The target is a type II toxin-antitoxin system RelE/ParE family toxin from a Planctomycetota bacterium.

Target sequence: MYKVGVAQQAEKFIRKQDKRVQRQIINKIRGLSENPRPQVCKKLQGYKELYRIPSGNYRIVYTIAEKKLLVFVVRTAHRKDIYKRLDR

Starting nanobody binder, numbered sequentially along the chain: EVQLQASGGGLVQAGGSLRLSCAASGRTFDSSLMAWFRQAPGKEREFVTAINTLVGIESYTDSVKGRFTISRDNAKNTVYLEMNSLKPEDTAVYYCATLKKGLDFKDLEDLDNDYWGQGTQVTVSS

The two are predicted to dock like this:
Amino acid sequence: MYKVGVAQQAEKFIRKQDKRVQRQIINKIRGLSENPRPQVCKKLQGYKELYRIPSGNYRIVYTIAEKKLLVFVVRTAHRKDIYKRLDR
Amino acid sequence: EVQLQASGGGLVQAGGSLRLSCAASGRTFDSSLMAWFRQAPGKEREFVTAINTLVGIESYTDSVKGRFTISRDNAKNTVYLEMNSLKPEDTAVYYCATLKKGLDFKDLEDLDNDYWGQGTQVTVSS
């Protein structure tokens, strides 16, 4: 089972959402602790170990540190904000 | 800077219980993940347990499952480790740790994710 870390800006985004959305996103993140590469995940090209999973109209971007058995959520955003690139 | 202070260790008979505390002082650290590690004499430091209170996830190494419980009091910035049914093989210095602020996701495989404090000795006699 993987440890789970969440970057402060991703946590702040989650806490701004209503409770239903918070639970939806949190449940998806919890699933990553047991399976960090679920079938629906997409590896983001141009990055080492960076992945994305959907949560309704939201996206969860995370990385996996295998040596530490750690999943680290780096960003959570509405799908409409996907135009804001992660490679900045 | 963040300082972590682990306390509550001591000498206990096999089958006994202890409660360890880890208090954070100084400026706020990343509160998304807190962990306990231990190091027995002549062995490498090993992971014991971790908690992320935002997502409600607790992780345990197999050897302590069902015996140890991690919890966190966010108001006090304190993490606890309840250790029950202690065995001689649990004898170690116990350390608490957290993820370092300013974590760069590009370096997580070799990340310096540790603010470590002084450890607390737990000795379990048979």
């Amino acid at each position: 089972m993987y440890k789970v870390g969440v970057a402060q800006q991703a946590e702040k985004f989650i806490r701004k959402q209503d409770k239903r959305v918070q639970r939806q996103i949190i449940n998806k993140i919890r699933g990553l602790s047991e399976n960090p590469r679920p079938q629906v995940c997409k590896k983001l090209q141009g990055y080492k170990e960076l992945y994305r999973i959907p949560s309704g109209n939201y996206r969860i971007v995370y990385t996996i540190a295998e040596k530490k058995l750690l999943v680290f959520v780096v960003r959570t955003a509405h799908r409409k904000d996907i135009y804001k690139r992660l490679d900045r | 800077e963040v300082q972590l202070q682990a306390s509550g260790g001591g000498l206990v008979q096999a089958g006994g219980s202890l409660r360890l505390s880890c208090a954070a002082s100084g400026r706020t650290f990343d509160s998304s993940l807190m962990a306990w590690f231990r190091q027995a004499p002549g062995k490498e430091r090993e992971f014991v347990t971790a908690i992320n209170t935002l997502v409600g996830i607790e992780s345990y190494t197999d050897s302590v499952k069902g015996r140890f419980t991690i919890s966190r009091d966010n108001a006090k910035n304190t993490v606890y480790l309840e250790m029950n049914s202690l065995k001689p093989e649990d004898t170690a210095v116990y350390y608490c740790a957290t993820l370092k602020k300013g974590l760069d996701f590009k370096d997580l495989e070799d990340l310096d994710n540790d603010y470590w404090g002084q450890g607390t000795q737990v000795t379990v006699s048979s």

All structures and binding changes described here are computed predictions, not experimental observations.

Q: What happens to binding in the binder mutant D30E+V55A?

A: It is predicted to go down. V55, in CDR2, rests against target V4, I26 and I29, while D30 has no lasting contact. The mutant cannot be placed reliably on the target, so its contacts are unknown, but alanine may be too small for that hydrophobic patch. The starting design remains the current lead.

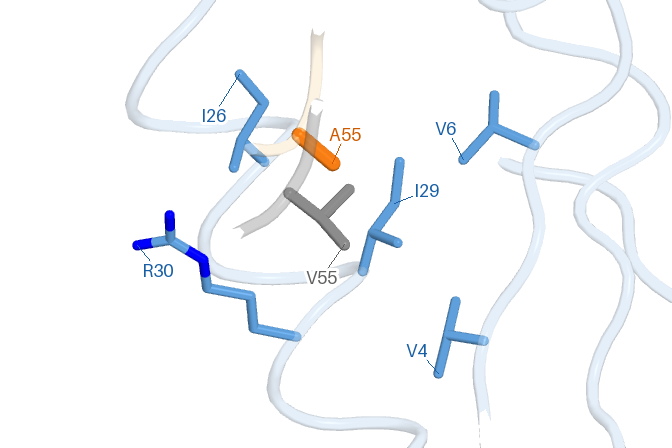
V55A near target V4, I26 and I29, with the old side chain gray, the new one orange and target residues blue. Dashes in these pictures mark polar contacts in a single prediction; a bond that most other predictions lack is treated as absent in the text.

Q: Does the binder bind the target better with L99I+F105N?

A: No, predicted binding is about the same. In CDR3, I99 keeps leucine's contact with target F72 and adds L70, whereas polar N105 gives up phenylalanine's contacts with target L50 and V74. The effects may cancel, or both may be small. Neither mutation is kept.

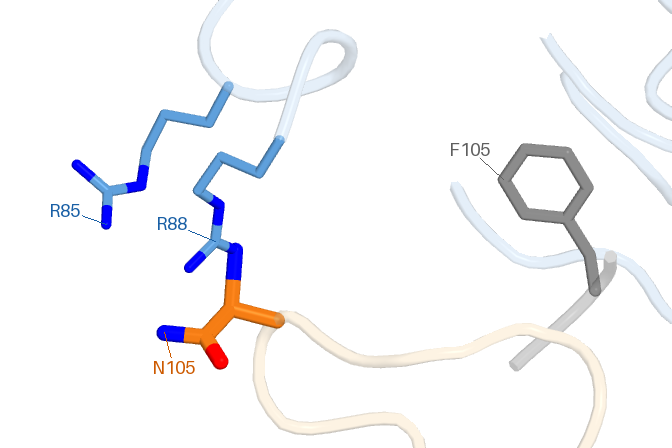
F105N with target R85 and R88, the old binder overlaid on the new pose.

Q: Is S59G+D110N likely to harm binding?

A: No, it is predicted to be neutral. S59 only grazes target M1, Y2 and K3, glycine grazes just M1, and binder position 110 has no stable contact either way. Nearby CDR2 contacts rearrange, but there seems little to lose at the mutated sites. The current lead stands.

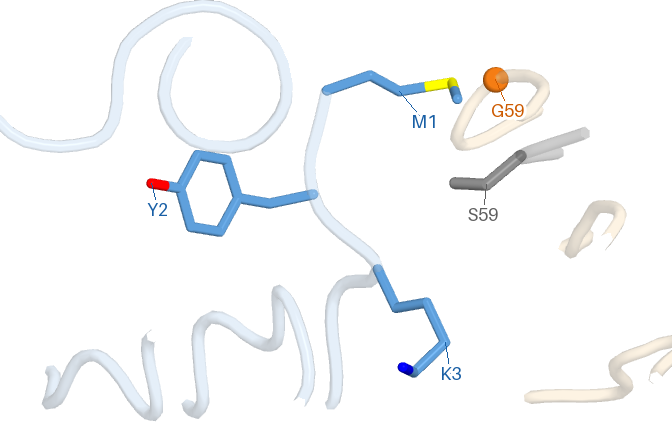
S59G beside target M1, Y2 and K3.

Q: Could L54F+L103D cost the binder some of its grip?

A: No, the modelled grip tightens greatly, and this mutant becomes the current lead. In CDR2, L54 touches target V6 and E11, while F54 also reaches I14, R15 and I26 on the target's helices. L103D merely removes a faint contact with target F72. The larger ring probably fills a hollow that leucine leaves partly empty, although this pair alone cannot separate the two effects.

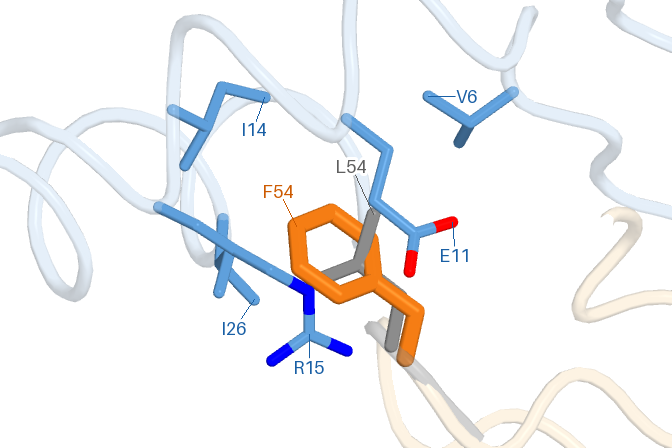
L54F among target V6, E11, I14, R15 and I26.

Q: What happens to binding with F54K+V55Y?

A: It is predicted to fall sharply, and the mutant is dropped. No reliable bound arrangement emerges, so only the old contacts offer clues. Lysine would bring a charge into the ring's largely hydrophobic site, and tyrosine may crowd the spot where V55 meets target V4 and I26.

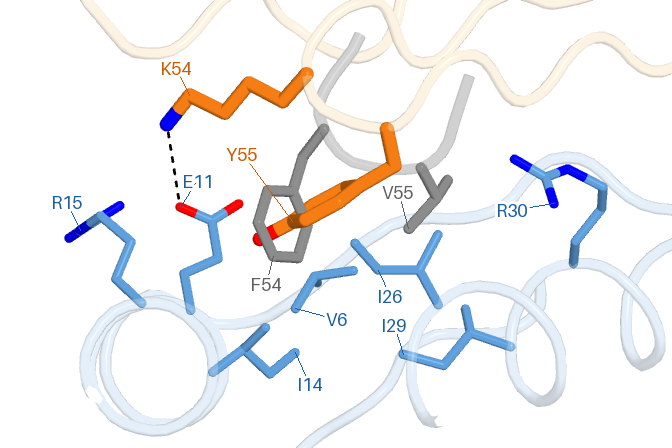
F54K+V55Y near target V6, I14, I26 and I29.

Q: Does F54Y+K101E+D103Y make the binder bind better?

A: No, computed binding is far worse. Y54 keeps most of the ring's contacts but loses target V6, perhaps because its hydroxyl is hard to accommodate. E101 skims target Q8 as lysine does, and Y103 gains contact with target F72. These modest differences do not fully explain so large a drop. The current lead is unchanged.

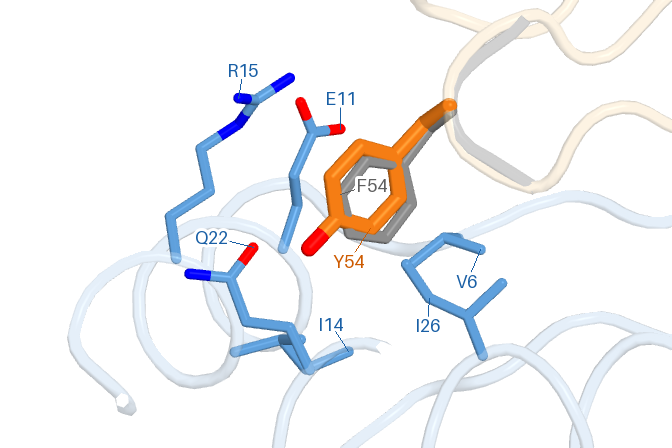
F54Y among target V6, E11, I14, R15, Q22 and I26.

Q: Is S32H+F105L+L111D likely to be harmful?

A: Yes, it is predicted to weaken binding and is set aside. H32 turns serine's slight contact with target E11 into a hydrogen bond. L105 keeps target V74 but loses L50. D111 remains marginal, while binder D110 and D114 gain a backbone hydrogen bond and a salt bridge, respectively, to target K68. The cause of the decline is unclear, but extra polar contacts evidently guarantee no gain.

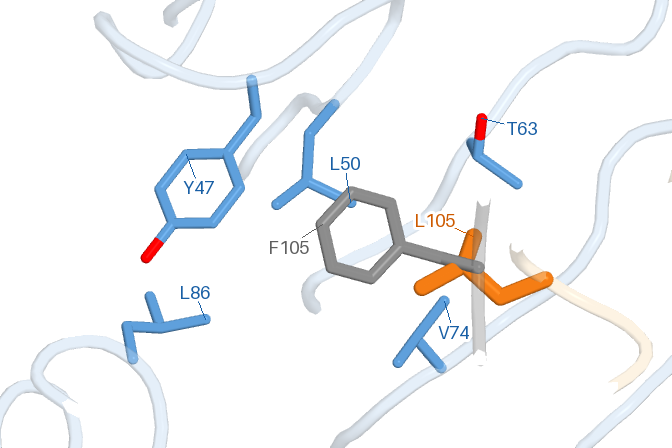
F105L near target Y47, L50 and V74.

Q: Could F54L+L111P loosen the binder's hold?

A: Yes, the predicted hold loosens, so the current lead stays. Returning to L54 forfeits target I14, R15 and I26, which supports the case for the ring. P111 loses a faint contact with target K68, though binder D110 and D114 again engage that lysine.

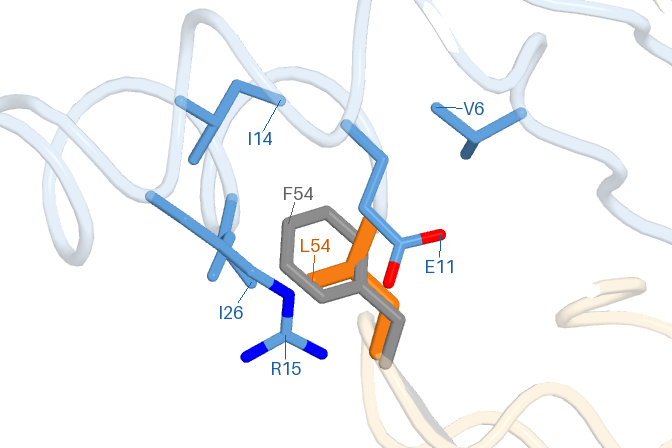
F54L among target V6, E11, I14, R15 and I26.

Q: How does binding respond to F54L+L111E?

A: It is expected to go down, and neither mutation is kept. L54 again reaches only target V6 and E11. E111 has no stable partner, binder D114 pairs with target K68, and binder S59 loses a hydrogen bond to target Y2. Similar outcomes with different residues at 111 point to the shared F54L as the likely cause.

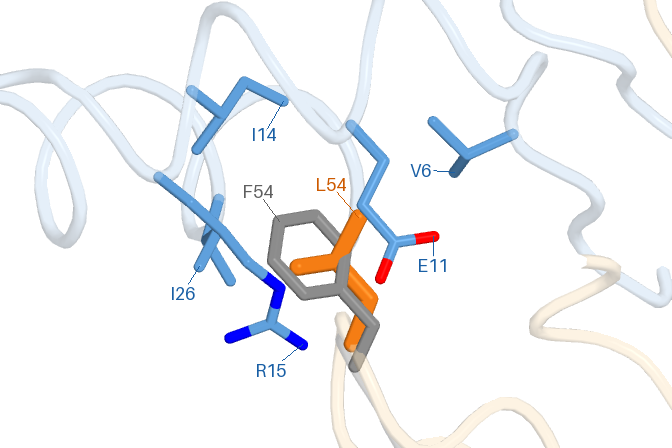
F54L with target V6, E11, I14, R15 and I26.

Q: Does the binder bind better with L108F+L111F?

A: No, about the same in the prediction. F108 lies against target T63 and F72 just as leucine does, and F111 still only brushes target K68. The larger rings find no new partners, and the current lead is retained.

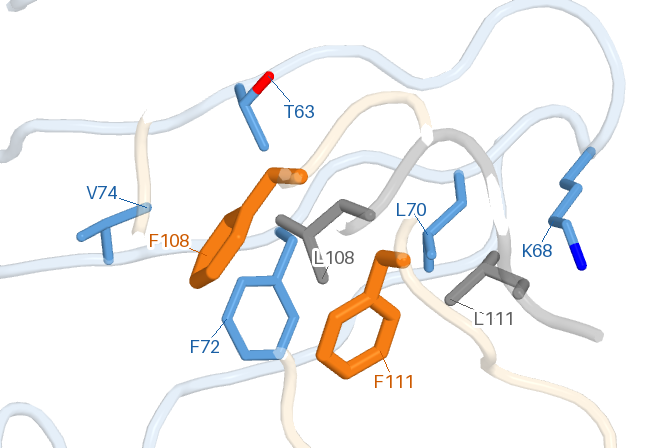
L108F+L111F near target T63, K68 and F72.

Q: Is F54R+D103R+L111I likely to hurt binding?

A: Yes, the predicted harm is large, and the mutant is discarded. R54 forms a salt bridge with target E11, but sits near positively charged target R15 and loses V6, I14 and I26. Binder V55 also loses its backbone hydrogen bond to target R30, while positions 103 and 111 stay peripheral. A charge pair seems a poor substitute for a buried ring here.

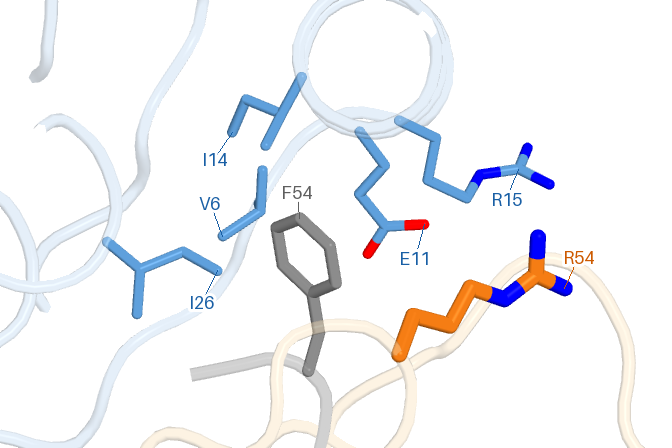
F54R among target V6, E11, I14, R15 and I26.

Q: Could F105G+L111S cost the binder some grip?

A: No, the computed grip tightens, making this the current lead. G105 gives up the ring's packing against target L50 and V74, and S111, like leucine, only skims target K68. The gains lie elsewhere: binder L108 reaches target L70, and the D110 backbone and D114 side chain bond to target K68. Smaller residues may let CDR3 settle more favorably. However, those K68 bonds also appear in mutants that fare worse, so they alone do not ensure improvement.

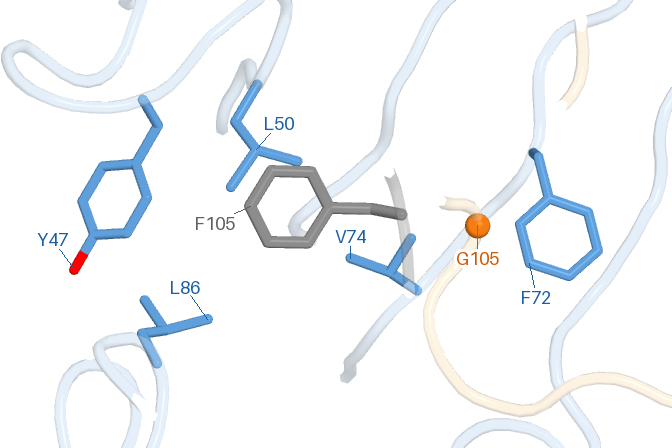
F105G near target L50, F72 and V74.

Q: What happens to binding with D30H+D114Q?

A: It is predicted to drop, and the current lead stands. H30 makes fuller contact with target Q8 than aspartate does, but neutral Q114 loses the salt bridge to target K68. Binder E109 also loses its hydrogen bonds to the backbone of target E66 and K67. Disrupting this polar network plausibly outweighs the new contact.

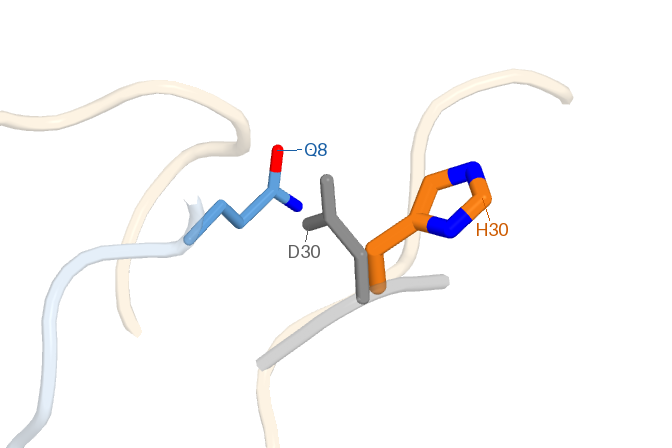
D30H beside target Q8.

Q: Does L99P+K101P+K106L improve binding?

A: No, modelled binding is worse, and the mutations are not kept. P99 retains target L70 but loses F72. Where the lysines have no lasting contacts, P101 meets target F72 and L106 meets target Y47 and V74. The prolines may constrain CDR3 unfavorably, though the contacts do not single out a cause.

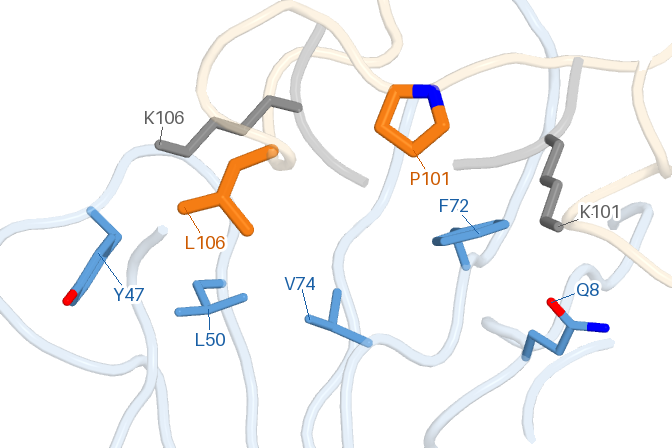
K101P+K106L near target Y47, F72 and V74.

Q: Is K101P+E109D+D110E likely to be harmful?

A: Yes, it is predicted to be, and the current lead stays. E109 lies against target A65 and K67 and bonds to the backbone of E66 and K67. D109 loses all of this, perhaps because it is one carbon shorter. E110 loses the backbone bond to target K68. The binder shifts, with P101 meeting target F72 while L99 leaves target L70 and F72. Preserving charge need not preserve geometry, although the proline may share the blame.

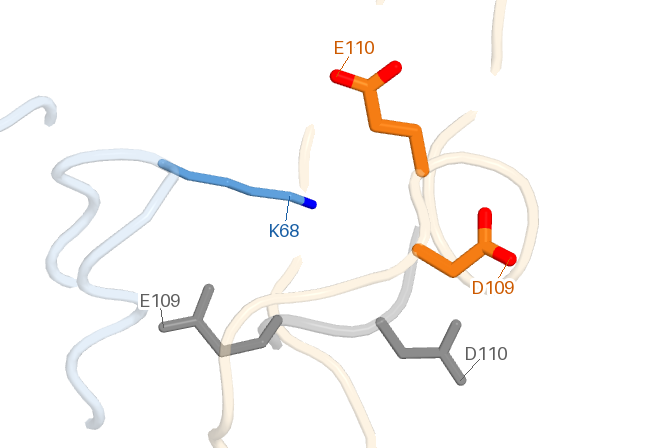
E109D+D110E near target K68, the old binder overlaid on the new pose.

Q: Could G56V+S59L+K101R weaken the binder's grip?

A: No, the predicted grip strengthens, and the mutant becomes the current lead. L59 trades serine's hydrogen bond to the backbone of target Y2 for packing against target M1 and K3. V56 keeps glycine's backbone bond to target R30, R101 stays unengaged, and binder L108 gains target A65. Leucine may suit methionine and the hydrocarbon stem of lysine, but no mutant isolates its contribution.

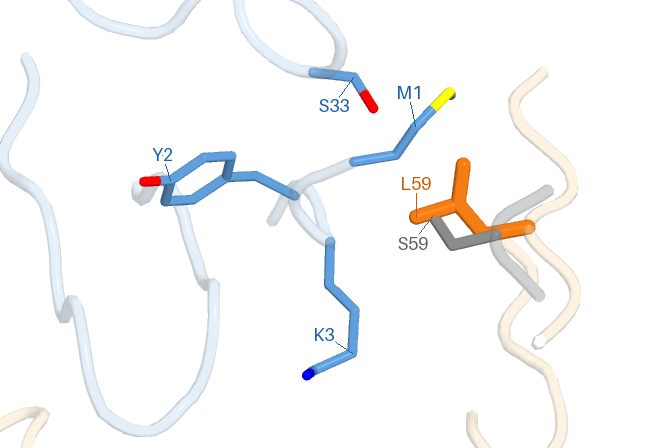
S59L beside target M1, Y2 and K3.

The best design overall carries L54F+G56V+S59L+K101R+L103D+F105G+L111S and is predicted to bind far better than the start, with a confidently modelled interface.

Final sequence: EVQLQASGGGLVQAGGSLRLSCAASGRTFDSSLMAWFRQAPGKEREFVTAINTFVVIELYTDSVKGRFTISRDNAKNTVYLEMNSLKPEDTAVYYCATLKRGDDGKDLEDSDNDYWGQGTQVTVSS

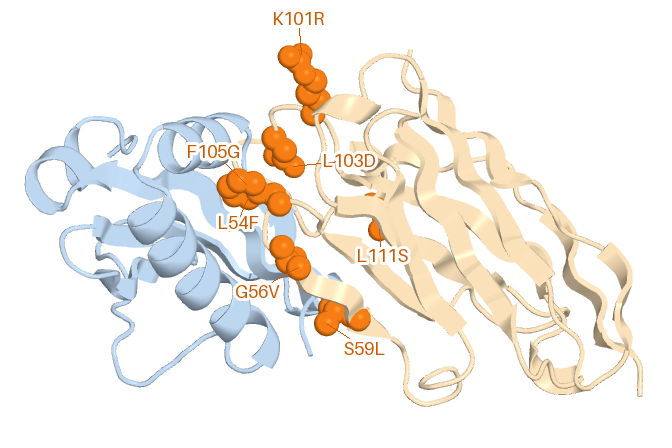
The final complex, with the target pale blue, the binder pale orange and side chains that differ from the start as orange spheres.

For this target, the predictions favor a hydrophobic CDR2. The clearest preference is phenylalanine at binder position 54, against target V6, E11, I14, R15 and I26. Beside it, binder V55 and I57 cover the patch around target V4, and L59 covers target M1 and K3. In CDR3, the favored designs place hydrophobic L99 and L108 on the target's strands around L70 and F72. They also engage target residues 66 to 68 through the long E109 side chain, the D110 backbone and acidic D114. Small residues at binder positions 105 and 111 are favored as a pair.

The predictions argue against leucine, tyrosine or a positive charge at binder position 54, alanine or tyrosine at 55, prolines at 99 and 101, shortening E109 and neutralizing D114. Each of these appears only alongside other mutations, so the cautions are inferences, best supported at position 54.